The target is a gamma-glutamylcyclotransferase from Sphingomonadales: MQGASDTMIVCLGWGSLIWSPRSLPNDGEWRGDGPRLPIEFARVASDQRLTLVIHENSPPVTVLWTRMTSSSLDEAVEALAVREGCSRESIGFWSEAHSSAHPKIREIENWAKDRELESVVWTALRPGFPGKRGTPITCREALDHLSGLEGNQRAVAEKYVRKAPVQTATPYRAEIERAFGWTPI

The starting design is a 66-residue minibinder: SFADLSDDELKRLFEELKRAYDRNQRDGYDRELDNALDYLLHKIFQEFFRRHGPDFLKNLDFDFGN

Predicted complex (target, then binder):
């Protein structure tokens, strides 16, 4: 039963997981027909990048997905937490038997059932500035934050925005492109 | 001030704060404590970035983002 061909654990992706999966144990392929989720550049990460998170008030985009090579949902949750450098409590998950509380869980559940998936994991880091998690960053705040970056912090932030998949076409991304010229690469 | 700590002292402090952060997520969540710990971890991260640049931060295994 090893390599359980009937076990389908998937991870959702919309940003740097696609181009920098690091330790994520996946099959190396990202498929572009994931669920539609409200994703936005609404979190300032510890290194000052403006990063993508689920943001309930944003228009949805079609996210990507990859097959995890983990043997169980618990292992997949742990592996994603390791890749993200966050606690397991910041990892969303769904299966028939267990799921995390999540405002968009029904969208993910419906998508997963349509594809006969056993389970799904995703990054559920909260929006906001450091010390103010849970409070959404506005577009004006996002632009002001990026405008204030210099040197290496700015270069790293620019790379993150520009390398996000083209299909992660969010309202803030459009404004960032207009203000800074940071088009997809 | 974090700027006055050695790299070793700062790494130890980071690890202690990260353990507290993880406990608060698991063992009885307190929002005020969460915000305080998140902020302190952020400040330590920024100080390491200032000292050593972006390549060093990859070794901290924290807050990479999707």
């Amino acid at each position: 039963m090893q390599g359980a061909s009937d076990t389908m654990i998937v991870c959702l992706g919309w940003g740097s997981l696609i181009w920098s999966p690091r330790s994520l144990p996946n099959d190396g392929e990202w498929r572009g027909d994931g669920p539609r989720l409200p994703i936005e550049f609404a979190r300032v990460a510890s290194d000052q990048r403006l990063t993508l998170v689920i943001h309930e008030n944003s228009p949805p985009v079609t996210v990507l997905w990859t097959r995890m090579t983990s043997s169980s949902l618990d292992e997949a949750v742990e592996a994603l937490a390791v890749r993200e450098g966050c606690s397991r409590e910041s990892i969303g998950f769904w299966s028939e038997a267990h799921s995390s509380a999540h405002p968009k869980i029904r969208e993910i559940e419906n998508w997963a059932k349509d594809r006969e998936l056993e389970s799904v994991v995703w990054t559920a880091l909260r929006p906001g500035f450091p010390g103010k998690r849970g409070t959404p960053i506005t577009c004006r705040e996002a632009l002001d934050h990026l405008s204030g970056l210099e040197g290496n912090q700015r270069a790293v932030a620019e790379k993150y925005v520009r390398k996000a998949p083209v299909q992660t076409a969010t309202p803030y991304r459009a404004e960032i492109e207009r203000a800074f010229g940071w088009t997809p690469i | 001030s974090f700027a006055d700590l050695s790299d070793d002292e700062l790494k130890r402090l980071f690890e202690e704060l990260k353990r507290a952060y993880d406990r608060n997520q698991r063992d009885g969540y307190d929002r005020e404590l969460d915000n305080a710990l998140d902020y302190l971890l952020h400040k330590i991260f920024q100080e390491f970035f200032r000292r050593h640049g972006p390549d060093f931060l990859k070794n901290l295994d924290f807050d990479f983002g999707n």

The binder's second helix lies against the target loops carrying S46, D47 and R126 to R133. Its tail runs past target R43 and R49 into a pocket lined by W14, E84, T123 and Y160. Below, residues belong to the binder unless marked as the target's. All structures and binding outcomes are predictions, with no experimental measurements behind them.

Problem: What does F49W+F64I, in helix 2 and the tail, do to the starting design?

Solution: It gives a predicted loss. F49 lay against target N152 and Q153, and F64 against target R22, R83 and E84. The candidate cannot be placed reliably, so the cause is unclear.

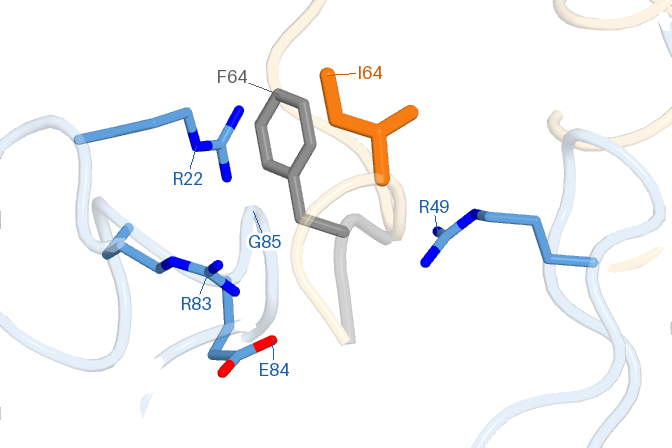
F64I near target R22, R49, R83 and E84, with the old side chain gray, the new one orange and the target's residues blue. Each close-up shows one of several predicted models, with close polar atoms joined by dashes; some don't hold up in repeat predictions, and the text doesn't count them.

Problem: How does L57R+F62H+N66P, in helix 3 and the tail, fare?

Solution: It is predicted to bind far more tightly and becomes the parent sequence. R57 turns a packing contact with target D47 into a salt bridge, and H62 hydrogen-bonds to target S46, which F62 only rested against. P66 gives up several hydrogen bonds but fits against target W14, E84 and T123. Better polar pairing and a stiffer tail may both contribute.

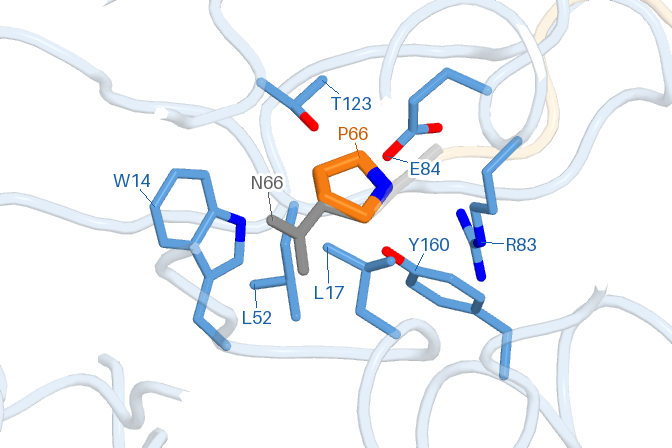
N66P among target W14, E84, T123 and Y160.

Problem: What follows from R31I+F49Y+D63P, in helix 2 and the tail?

Solution: A large predicted loss, with no dependable bound structure. D63 formed salt bridges with target R43 and R133 and backbone hydrogen bonds with target E84 and G85. Proline lacks both the charge and the backbone NH, making it the likeliest cause.

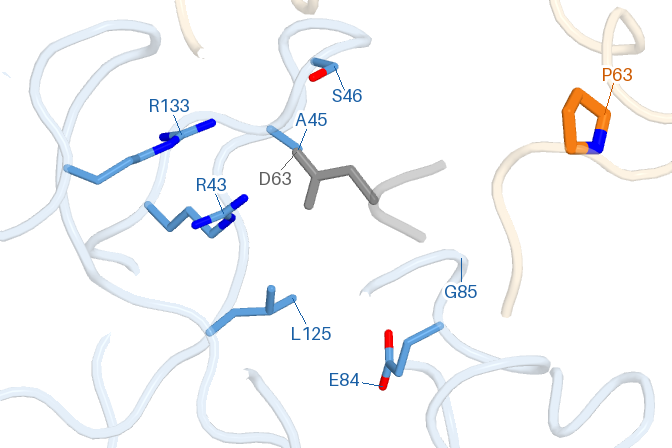
D63P laid onto the parent's pose, near target R43, S46 and R133.

Problem: What about D22R+R26K+R57Y, in helices 1 and 3?

Solution: Predicted binding is far weaker, and the placement is uncertain. Tyrosine cannot keep the salt bridge from R57 to target D47, while D22R reverses a charge beside target S87. K26 could in principle still pair with target E89.

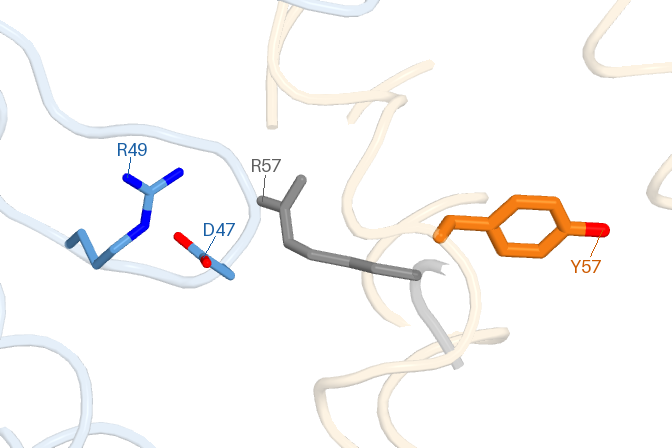
R57Y beside target D47 and R49.

Problem: How does R26N+R31Y, in helices 1 and 2, compare with the parent sequence?

Solution: The predicted loss is large. N26 lacks the charge that paired R26 with target E89, and Y31 puts a ring where arginine grazed target R133. Without a trustworthy complex, neither explanation can be checked.

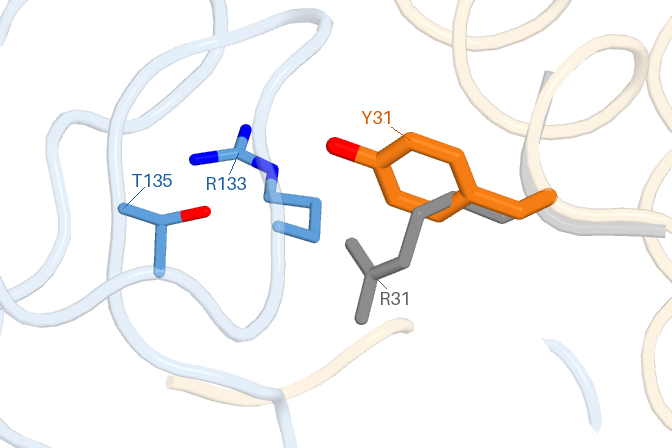
R31Y laid onto the parent's pose, near target R133 and T135.

Problem: What does Y39K+H42M do in helix 2?

Solution: This candidate is predicted to bind much more weakly and has no settled position. H42 sat against target S46 and P130, with Y39 skimming target P130 and G131. Flexible chains may fit this surface less well than rings.

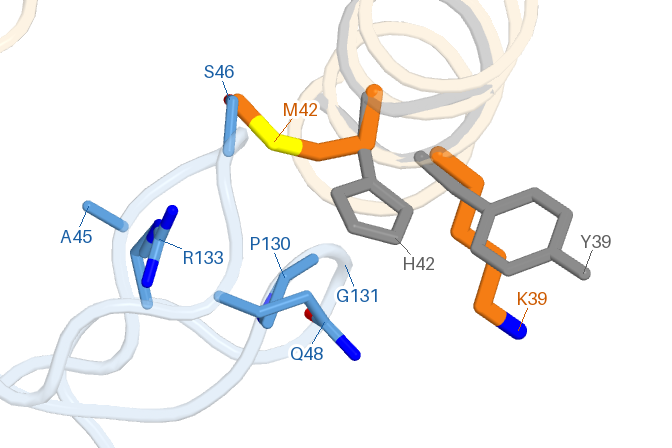
Y39K+H42M laid onto the parent's pose, near target S46, P130 and G131.

Problem: What comes of R31Q+F45L+G65P, in helix 2 and the tail?

Solution: A large predicted loss, and the binder shifts. The G65 backbone hydrogen-bonded to target S16, R83 and E84, whereas P65 lies against target C86 and L125, suggesting that proline redirects the tail. L45 also loses contact with target D47, while Q31 stays peripheral.

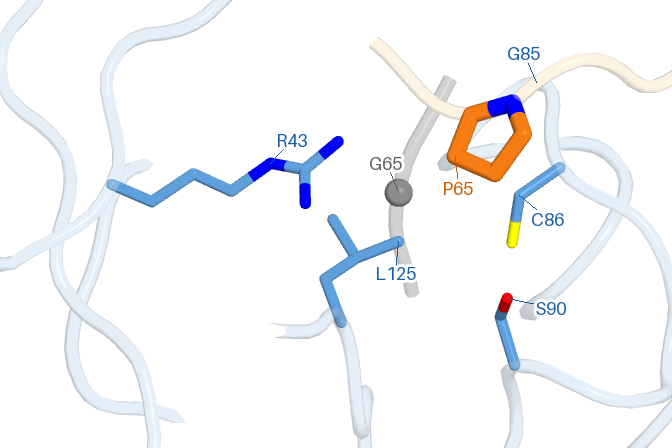
G65P near target C86 and L125, with the old binder laid onto the new pose.

Problem: How does D38E+P66N, in helix 2 and at the tail's tip, perform?

Solution: It is predicted to bind far more weakly, with no reliable placement. D38 held target R133 and the G131 backbone, a geometry that longer glutamate may miss. Restoring N66 may also loosen the tail.

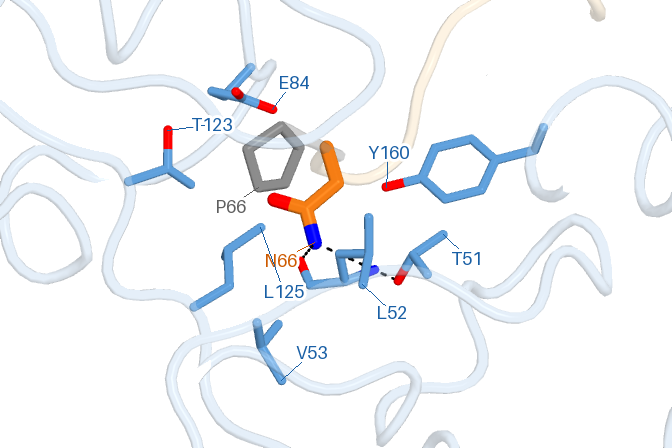
P66N among target L52, E84, T123 and Y160.

Problem: What is the effect of D34E+F49Q+P54L, in helices 2 and 3?

Solution: Predicted binding is about unchanged, and the parent sequence stays. E34 keeps the salt bridge to target R126, and L54 still meets target N152. Q49 only brushes target Q153, where F49 sat more firmly.

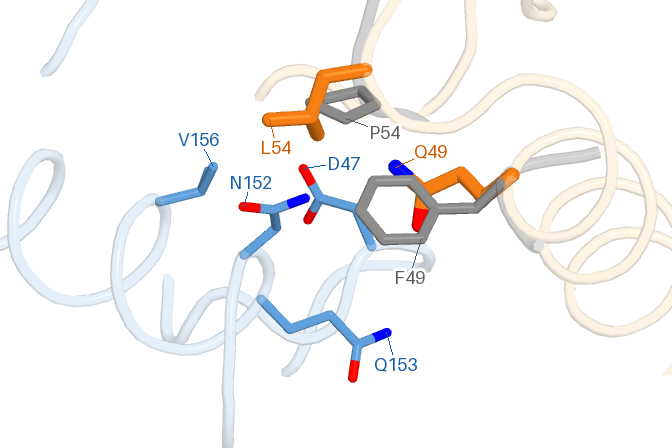
F49Q+P54L near target D47, N152, Q153 and V156.

Problem: What does F49W+F64I do on the present parent sequence?

Solution: It brings a predicted gain and is carried forward. The larger W49 ring reaches target D47 as well as Q153. I64 keeps its backbone hydrogen bonds and adds target R83 to its packing partners. This same pair hurt the starting design, so its value appears to depend on L57R+F62H+N66P.

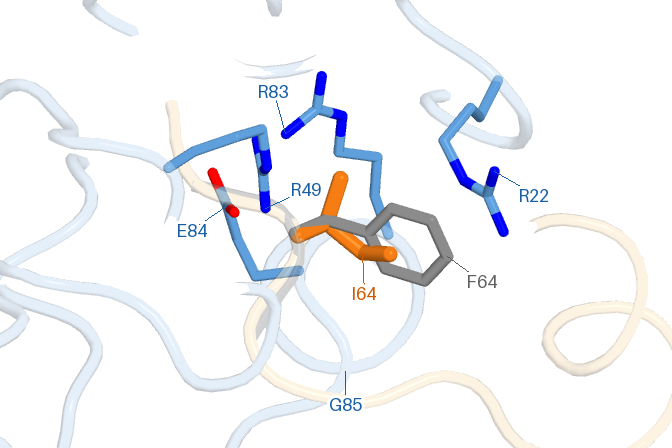
F64I beside target R22, R49, R83 and E84.

Problem: How does Q25F+P66L, in helix 1 and at the tail's tip, fare?

Solution: The result is a large predicted loss and an unresolved complex. Leucine lacks the ring that nestled against target W14, L17, E84 and T123, and may fit that pocket poorly. F25 also puts a hydrophobic group where glutamine met the target's charged E89.

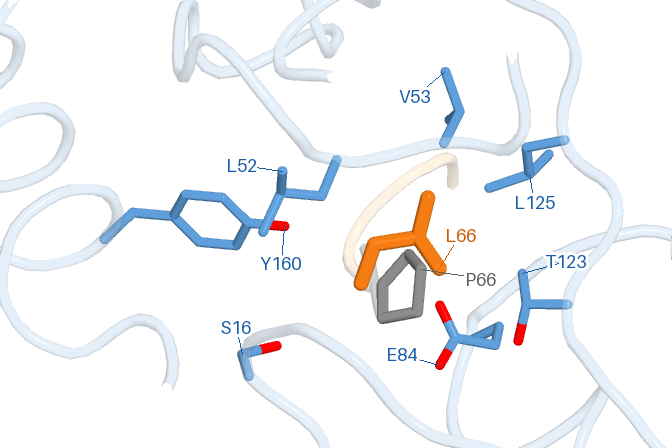
P66L among target S16, E84, T123 and Y160.

Problem: What about Y21L+N35E, in helices 1 and 2?

Solution: It is predicted to bind more weakly. L21 cannot make tyrosine's hydrogen bond to target R126, and the salt bridge from R57 to target D47 also disappears. E35 still rests on target G131, so those lost bonds seem the likelier cause.

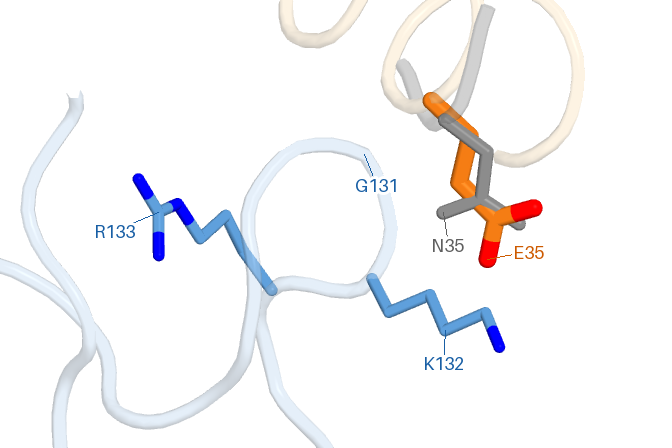
N35E near target G131, K132 and R133.

Problem: What happens with Y29F+H42F, in the first connecting loop and helix 2?

Solution: A predicted gain makes this the new parent sequence. F42 retains contact with target S46 and P130 and adds Q48, while Y39 settles onto target G131. F29, like tyrosine, only grazes target R126, so improved packing around position 42 is plausible, though not isolated.

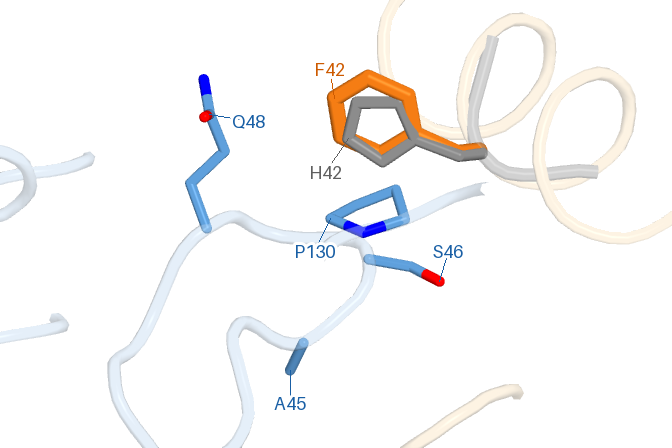
H42F beside target A45, S46, Q48 and P130.

Problem: How does R26H+G65N, in helix 1 and the tail, compare?

Solution: Predicted binding is much weaker. H26 trades the salt bridge with target E89 for a hydrogen bond, and N65 loses glycine's backbone bonds to target S16, R83 and E84. Together with G65P, this suggests that the tail's path needs glycine's small size or flexibility.

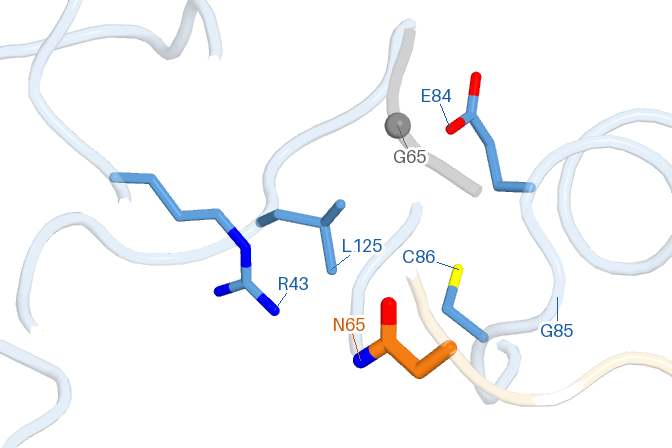
G65N near target E84, G85 and L125, with the old binder laid onto the new pose.

Problem: What does R26N+D61E, in helix 1 and the tail, do?

Solution: There is little predicted change, and it is not kept. E61 preserves the salt bridge to target R22, while N26 touches target E89 without pairing charges. That bridge seems dispensable, which casts suspicion on R31Y in R26N+R31Y, although the parent sequence differed.

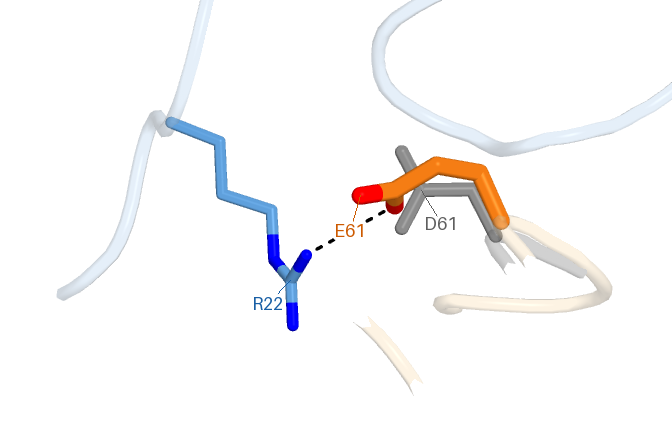
D61E beside target R22.

Problem: What comes of R31Q+F42G+R57P, in helices 2 and 3?

Solution: A large predicted loss. Q31 drops a hydrogen bond to the target's R133 backbone, G42 gives up the ring's packing, and P57 loses the salt bridge to target D47. Glycine and proline may also destabilize their helices.

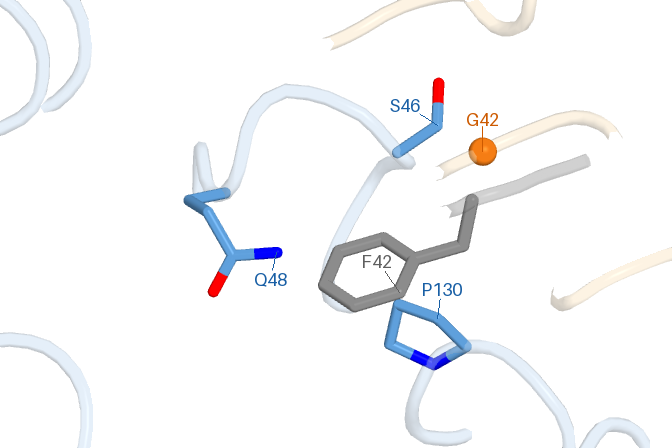
F42G near target S46, Q48 and P130.

The best design carries Y29F+H42F+F49W+L57R+F62H+F64I+N66P and is predicted to bind far more tightly than the start: SFADLSDDELKRLFEELKRAYDRNQRDGFDRELDNALDYLLFKIFQEFWRRHGPDFRKNLDHDIGP

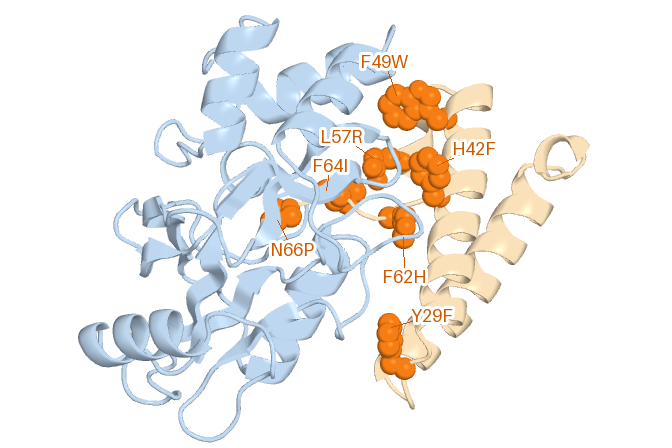
The final complex, with the target pale blue, the binder pale orange and side chains that differ from the start as orange spheres.

Against this target, the predictions favor a closely fitted tail: polar H62 at target S46, acidic D63 between target R43 and R133, hydrophobic I64, glycine at 65 and proline at 66. Along helix 2 they favor aromatic side chains at 42, 45 and 49, around target S46 to Q48, and acids at 34 and 38 facing target R126 and R133. Around these, R57 complements target D47, either acid at 61 pairs with target R22, and Y21 hydrogen-bonds to target R126.

The predictions disfavor replacing G65 or P66, putting proline at 57 or 63, and removing the ring at 42. Every candidate that replaces R31 also fares poorly. Because substitutions always come in groups, these preferences are inferences, and the same ones can help one parent sequence and hurt another.